Researcher: The target is a phage protein from Eubacteriales, possibly a single domain of it: MKYNKSEIMKSAWEMVRKIKCSMSRALKEAWAEAKIKAMKSIKFVDGMEITSPNGFTRILNRWTKYDRDRVYINGGSRKGDGYVELNTGRAHLNGTLVYQEQIAEMILNMDFGA

The starting minibinder has 67 residues: SSEALQTYNDLKRGFQEAVEAEAKAGKEGKPEAIEDAKRRFTILNLFYMSNHKEIREGKREERAAQQ

Predicted complex (target, then binder):
């Protein structure tokens, strides 16, 4: 896989300029982002985790029955955080889940295999 | 690995700083700050999910080195 080193360096410089971080940190972040962008979809694994700096952890569980094929988001609130329906591409998420649009998009872009 | 852990920690710090910048942003800067925090949350989690085992190994190695 080839990487666009010019764009990576440009991204690193923007970080240094905007948030005043060290160039070393900016380069590490820019390279990590480039590697993520170059990846194919992440393969879904039942029980995989979502994390945040706030320390909350969520667990993704796939459930398939009848005409439903869902990824439930568990480990948060007592009632759970809802699910993404893979067959429709629609999210049915708890309105208090932080970054719920980003979470739904990540799930829908995963590789669920055959 | 210590490299995966360090990258994860750098991404986590970058996300934390973006959230703080969002909180401080004035009206004109707020939409951009919100979008930056959303992007960094996504990148942090994609890295975490892709490198979960390596990150956990790095944490274990760090704890062992402190013993």
């Amino acid at each position: 896989m080839k990487y666009n080193k010019s764009e990576i360096m440009k991204s690193a410089w923007e970080m240094v300029r905007k948030i005043k971080c060290s160039m070393s940190r900016a380069l590490k972040e820019a390279w990590a982002e480039a590697k993520i962008k170059a990846m194919k979809s992440i393969k879904f694994v039942d029980g995989m985790e979502i994390t945040s700096p706030n320390g909350f952890t969520r667990i993704l569980n796939r459930w398939t029955k009848y005409d439903r094929d869902r990824v439930y988001i568990n480990g948060g609130s007592r009632k759970g955080d809802g699910y993404v329906e893979l067959n429709t591409g629609r999210a049915h998420l708890n309105g208090t889940l932080v970054y719920q649009e980003q979470i739904a998009e990540m799930i829908l872009n995963m590789d669920f295999g055959a | 690995s210590s490299e995966a852990l360090q990258t994860y920690n750098d991404l986590k710090r970058g996300f934390q700083e973006a959230v703080e910048a969002e909180a401080k942003a004035g009206k004109e800067g707020k939409p951009e700050a919100i979008e930056d925090a959303k992007r960094r949350f996504t990148i942090l989690n994609l890295f975490y999910m892709s490198n979960h085992k390596e990150i956990r190994e790095g944490k274990r190695e760090e704890r062992a080195a402190q013993q």

Where do they meet?

Modeller: Every structure and outcome here comes from comparing computed models, with nothing measured. At the start, the binder's second helix lies against target residues Ile42, Met48, Glu49, Thr51, Tyr99, Gln102, Ile103 and Met106, among others. Its first helix reaches the target's Pro53 and Tyr99 and the stretch from Arg25 to Ala32. Each step is compared with the parent, meaning the best design so far.

Researcher: Should p.Ala37Arg bind the target worse than the parent?

Modeller: Yes, it is predicted to bind far worse. Binder Ala37, on the second helix, only grazes target Tyr99, and with arginine there is no reliable bound arrangement. A long, charged side chain may not fit there.

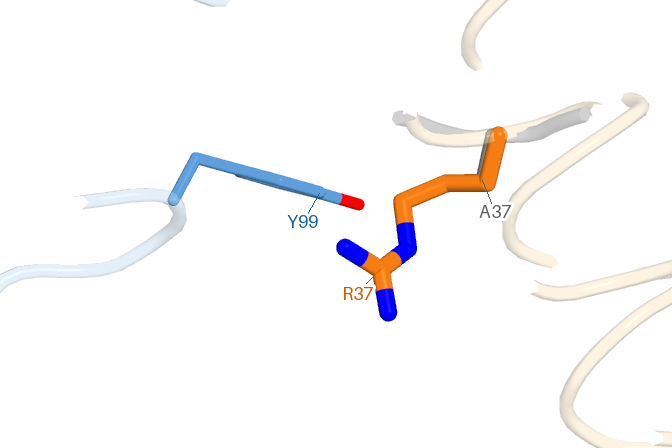
The p.Ala37Arg variant laid onto the parent's pose near target Tyr99, with the old side chain gray, the new one orange and target residues blue. Only one of the repeated predictions is pictured each time, with dashes for its possible hydrogen bonds; the text follows the consensus of the predictions, so the two can differ.

Researcher: Would p.Lys38Asn hurt how the binder sticks?

Modeller: Yes, it's predicted to hurt badly. Lys38, on the binder's second helix, rests against target Tyr99 and Gln102, while the variant cannot be placed with confidence. Lysine's long hydrocarbon stem can cover an aromatic ring, and the shorter, polar asparagine probably cannot replace it.

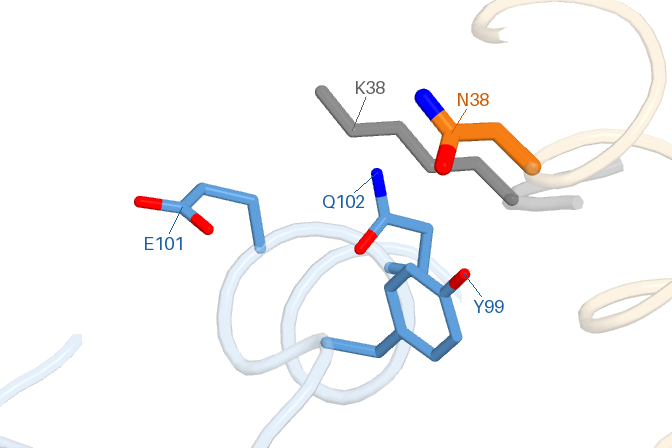
The p.Lys38Asn swap with target Tyr99, Glu101 and Gln102.

Researcher: Tell me whether p.Phe15Glu gains or loses affinity.

Modeller: It loses a great deal of predicted affinity. Phe15, on the binder's first helix, lies against target Pro53 and Tyr99. Glutamate gives no convincing complex, plausibly because it removes ring-to-ring packing and brings a charge to a largely nonpolar patch.

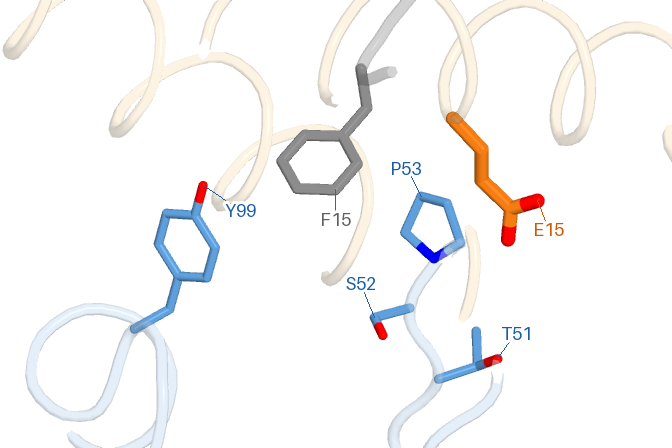
The p.Phe15Glu variant on the parent's pose, with target Thr51, Ser52, Pro53 and Tyr99.

Researcher: What's the likely effect of p.Phe41Asp?

Modeller: Likely a large loss in binding. From the middle of the second helix, binder Phe41 contacts target Tyr99, Gln102, Ile103 and Met106. With aspartate the docking becomes uncertain. A short carboxylate would presumably leave that space unfilled and be costly to bury.

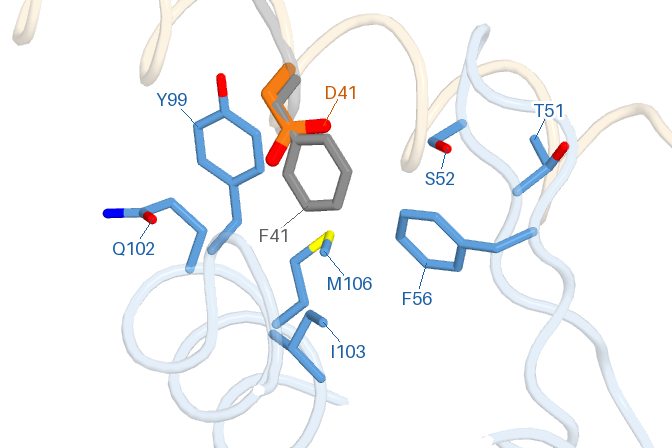
The p.Phe41Asp variant on the parent's pose, with target residues including Tyr99, Gln102, Ile103 and Met106.

Researcher: True or false: p.Ala37Val would outperform the parent.

Modeller: False, it is expected to fall far short. Binder Ala37's faint touch on target Tyr99 again gives way to an uncertain placement. Since valine and arginine both fare badly, the position may need a small residue, and valine also suits a helix less well than alanine.

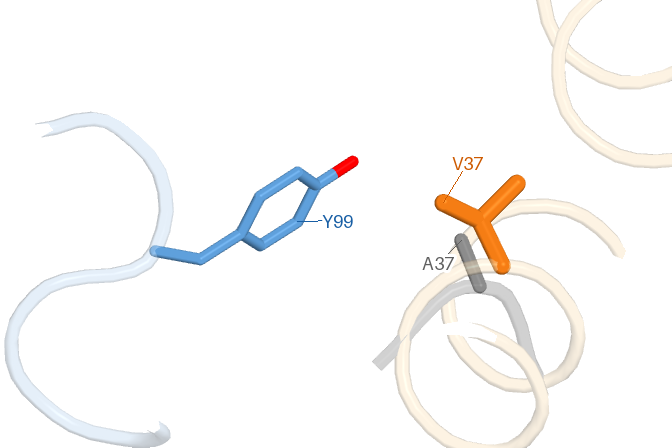
The p.Ala37Val swap beside target Tyr99.

Researcher: Would p.Glu22Asn help or hurt the interaction?

Modeller: Hurt, and severely, in the prediction. Glu22, on the binder's first helix, only brushes target Tyr99, yet the variant has no dependable pose. So slight a contact doesn't explain the loss.

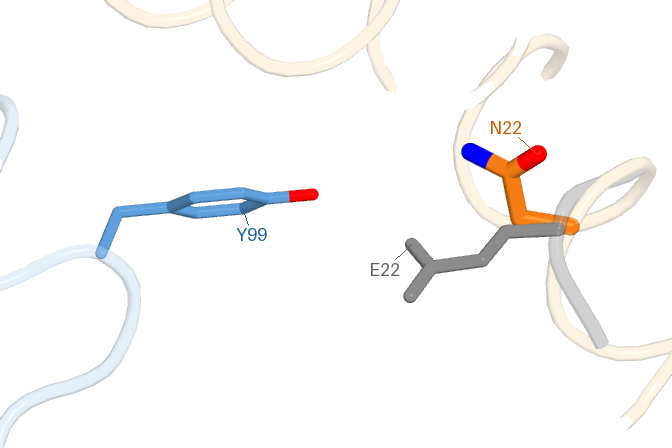
The p.Glu22Asn swap beside target Tyr99.

Researcher: Should p.Val19Phe bind worse than the parent?

Modeller: Yes, far worse as modelled. Val19, on the binder's first helix, hardly reaches target Tyr99, whereas phenylalanine lies against Pro53, Val98 and Tyr99. Binder Glu22 also gains a hydrogen bond to target Tyr99, and binder Phe41 meets target Ser52. These gains leave the result unexplained: more contact need not mean a better design.

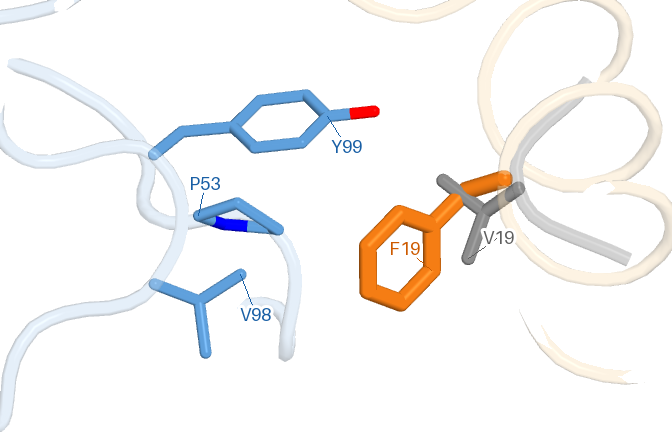
The p.Val19Phe swap, with the parent laid onto the new pose beside target Pro53, Val98 and Tyr99.

Researcher: Would p.Leu46Val hurt the binder's hold?

Modeller: Yes, it's predicted to hurt greatly. Leu46, on the binder's second helix, contacts target Ile36, Ile42 and Met106, while valine meets Ala38 and Ile42 in a shifted pose. Binder Thr42 and Ile43 pick up target Lys35 and Tyr3, respectively, and binder Arg13 escapes the like charge of target Arg25. However, binder Glu17 loses its salt bridge to that arginine, and binder Leu11 leaves target Glu29. Valine may be too short to hold the helix against Met106.

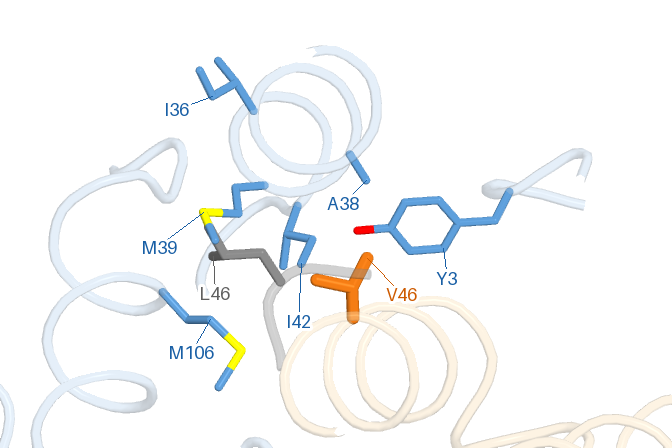
The p.Leu46Val swap with target Tyr3, Ile36, Ala38, Met39, Ile42 and Met106.

Researcher: Does p.Tyr8Ser gain or lose affinity?

Modeller: Neither; predicted affinity is about the same. Tyr8, on the binder's first helix, skims target Thr51, and serine makes no lasting contact. The ring seems dispensable in this parent, though the variant docks differently, which clouds the comparison. The swap is not kept.

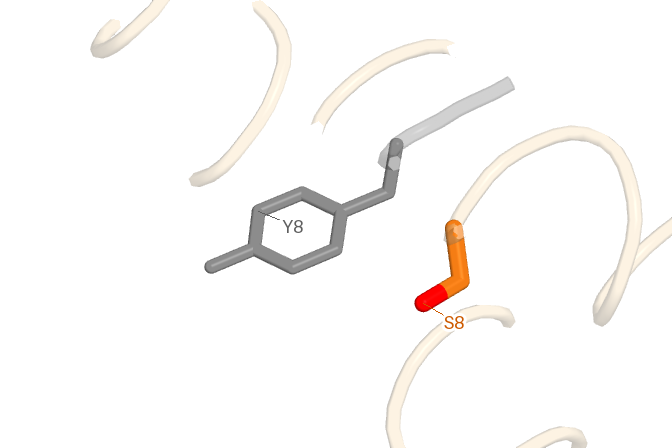
The p.Tyr8Ser swap, with the parent laid onto the new pose and no target residue close enough to draw.

Researcher: What's the likely effect of p.Leu46Asp?

Modeller: Likely a large drop in binding. Where binder Leu46 sits among target Ile36, Ile42 and Met106, aspartate yields no trustworthy complex. Together with the valine result, this suggests that the position needs both reach and hydrophobicity.

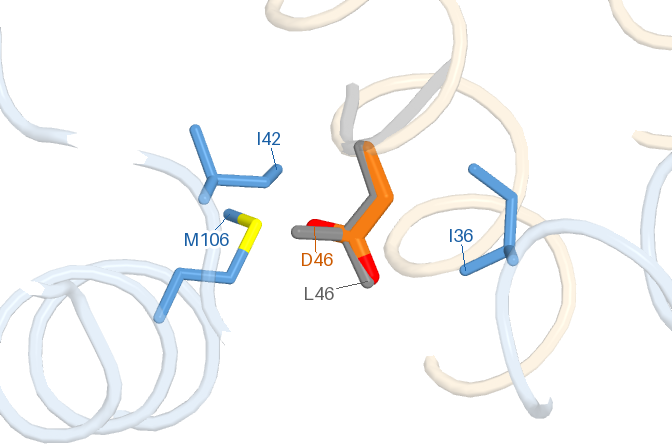
The p.Leu46Asp variant on the parent's pose, with target Ile36, Ile42 and Met106.

Researcher: True or false: p.Phe15Ala would outperform the parent.

Modeller: False, it is predicted to underperform by a wide margin. Without the Phe15 ring against target Pro53 and Tyr99, the binder has no clear placement. Alanine adds no charge, so the missing ring is the likeliest cause shared with the glutamate swap.

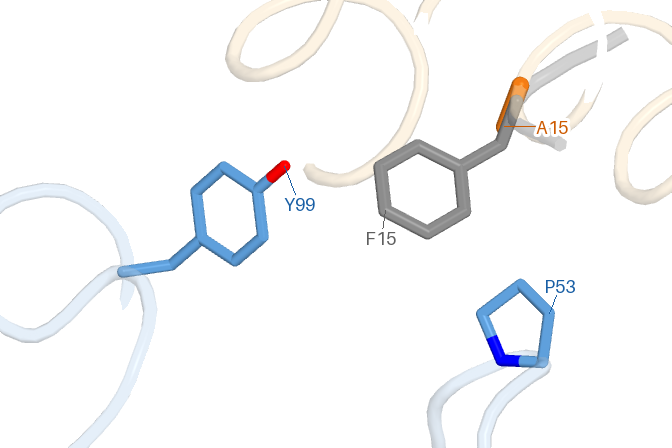
The p.Phe15Ala variant on the parent's pose, with target Pro53 and Tyr99.

Researcher: Would p.Tyr48Arg help or hurt the interaction?

Modeller: Help, according to the prediction. Tyr48, on the binder's second helix, touches target Glu49 and Thr51 and hydrogen-bonds to Glu49. Arginine lies along target Glu49, Ile50 and Thr57, forms a salt bridge with Glu49, and hydrogen-bonds to Thr51, Thr57 and the Ile50 backbone. Its positive, donor-rich tip seems well matched to the oxygens on these strands. Target Thr51 also gains a hydrogen bond from binder Tyr8 and packing from binder Leu44, while binder Met49 reaches target Met106. This variant becomes the parent.

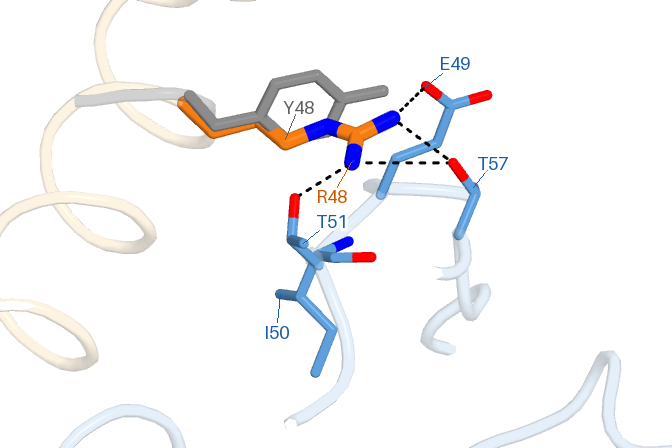
The p.Tyr48Arg swap with target Glu49, Ile50, Thr51 and Thr57.

Researcher: Should p.Phe47Leu bind worse than this parent?

Modeller: Yes, its computed binding is far worse. Phe47, on the binder's second helix, now only grazes target Ile36, but leucine leaves the docking unresolved. That light contact doesn't account for so large an effect.

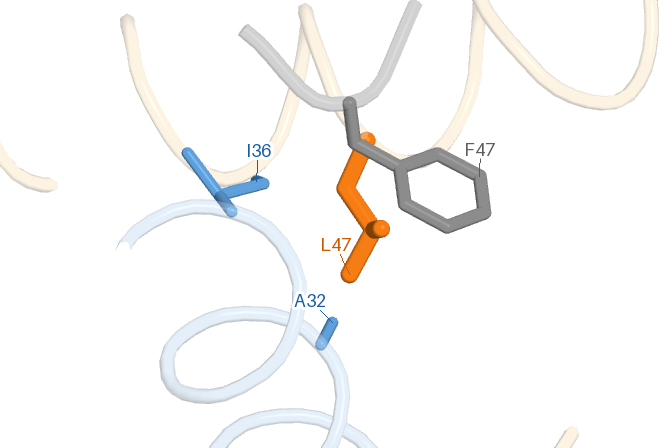
The p.Phe47Leu variant on the parent's pose, with target Ala32 and Ile36.

Researcher: Would p.Met49Leu hurt how the binder sticks?

Modeller: No, it's actually predicted to help. Met49, on the binder's second helix, nestles among target Ile42, Met48, Ile50, Met106 and Met110, and leucine keeps all but Met106. Binder His52 gains contact with target Met48, while binder Leu46 loses target Ile42. Leucine is less flexible than methionine and may settle into this greasy patch at lower cost. The swap joins Arg48 in the parent.

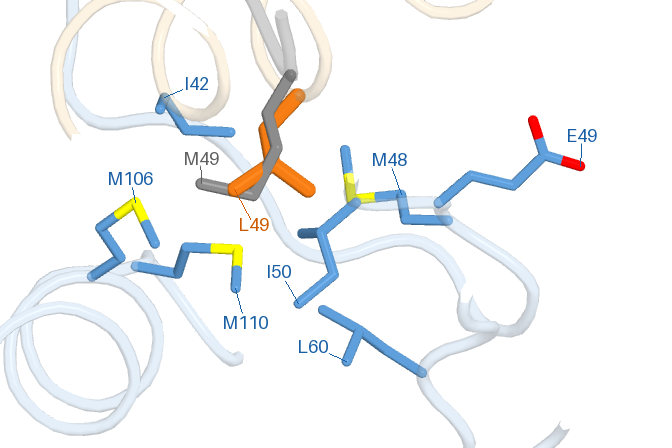
The p.Met49Leu swap with target residues including Ile42, Met48, Ile50, Met106 and Met110.

Researcher: Tell me whether p.Thr7Ile gains or loses affinity.

Modeller: It gains predicted affinity. Neither residue at this position on the binder's first helix keeps a steady hold on the target. The pose shifts, however, bringing binder Arg39 against target Met23 and Trp31, and binder Thr42 against Trp31 too. The benefit appears indirect, and the contacts don't show how isoleucine produces it. This swap is carried forward as well.

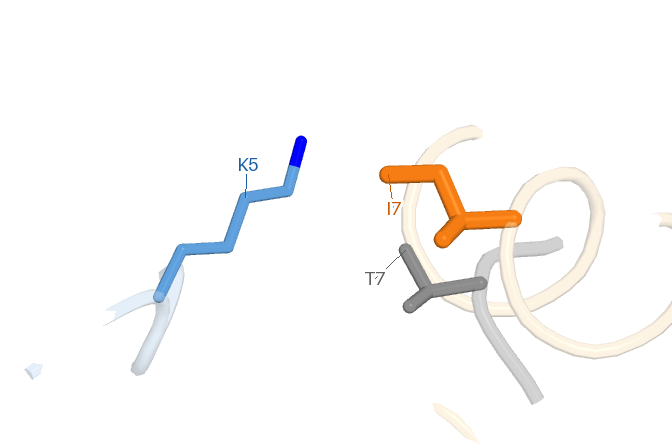
The p.Thr7Ile swap with target Lys5.

Researcher: What's the likely effect of p.Arg40His?

Modeller: Likely a heavy loss in binding. In the current parent, Arg40 on the second helix leans on target Val16, and histidine gives no credible pose. Its short, rigid ring may be unable to supply the packing of arginine's long stem.

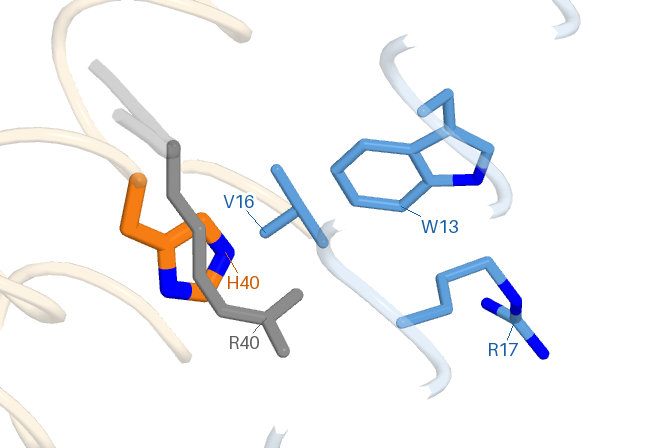
The p.Arg40His variant on the parent's pose, with target Trp13, Val16 and Arg17.

Researcher: True or false: p.Leu11Tyr would outperform the parent.

Modeller: False, it is expected to bind far more weakly. Leu11, on the binder's first helix, now rests on target Trp13, and the tyrosine variant cannot be positioned reliably. A larger ring with a polar tip may crowd that contact.

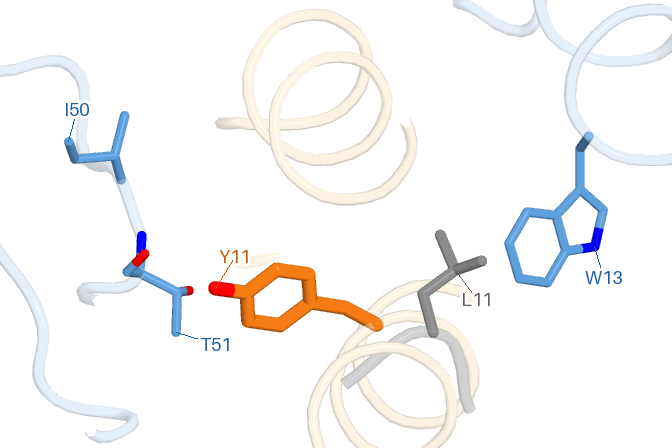
The p.Leu11Tyr variant on the parent's pose, with target Trp13, Ile50 and Thr51.

Researcher: Would p.Lys53Glu help or hurt the interaction?

Modeller: Neither, really, as modelled. On the binder's second helix, neither Lys53 nor its replacement holds a target contact, which may be why reversing the charge matters little. Binder His52 trades target Val45 for Glu49. The parent stays as it is.

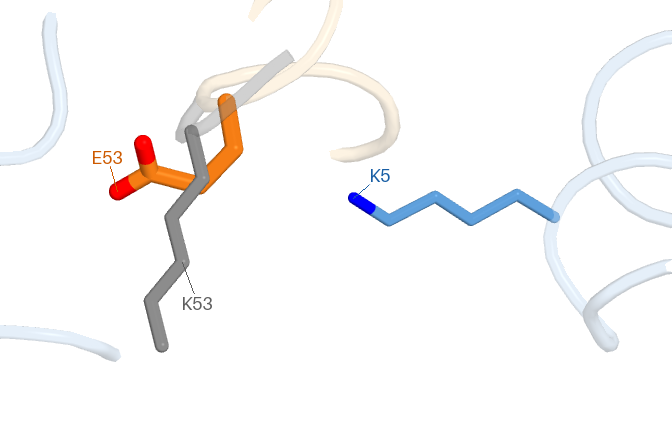
The p.Lys53Glu swap with target Lys5.

Researcher: Which design comes out best overall?

Modeller: The one carrying p.Thr7Ile + p.Tyr48Arg + p.Met49Leu, predicted to bind far better than the start: SSEALQIYNDLKRGFQEAVEAEAKAGKEGKPEAIEDAKRRFTILNLFRLSNHKEIREGKREERAAQQ

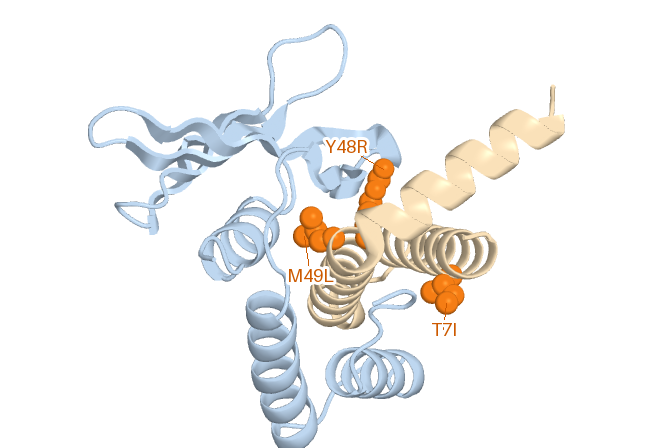
The whole final complex, with the target pale blue, the binder pale orange and side chains that differ from the start as orange spheres.

Researcher: What does this target want from a binder?

Modeller: The predictions favor a hydrophobic core with a well-matched polar edge. Binder Phe15 and Phe41 put aromatic rings against target Pro53 and Tyr99, with the long stem of binder Lys38 alongside. Leucine suits binder position 46, finally against target Met9, Met39 and Met106, and position 49, against target Ile42, Met48 and Ile50. At the edge, binder Arg48 pairs with target Glu49 and hydrogen-bonds to the strands.

They also favor keeping binder Leu11 and Arg40 against target Trp13 and Val16, and a small residue at binder position 37. The binder's Ile7, Val19, Glu22 and Phe47 are preferred to the alternatives tried, although their own contacts don't explain why. The predictions argue against acidic residues in the core, shortening the side chains that pack, and adding bulk at binder positions 11, 19 or 37.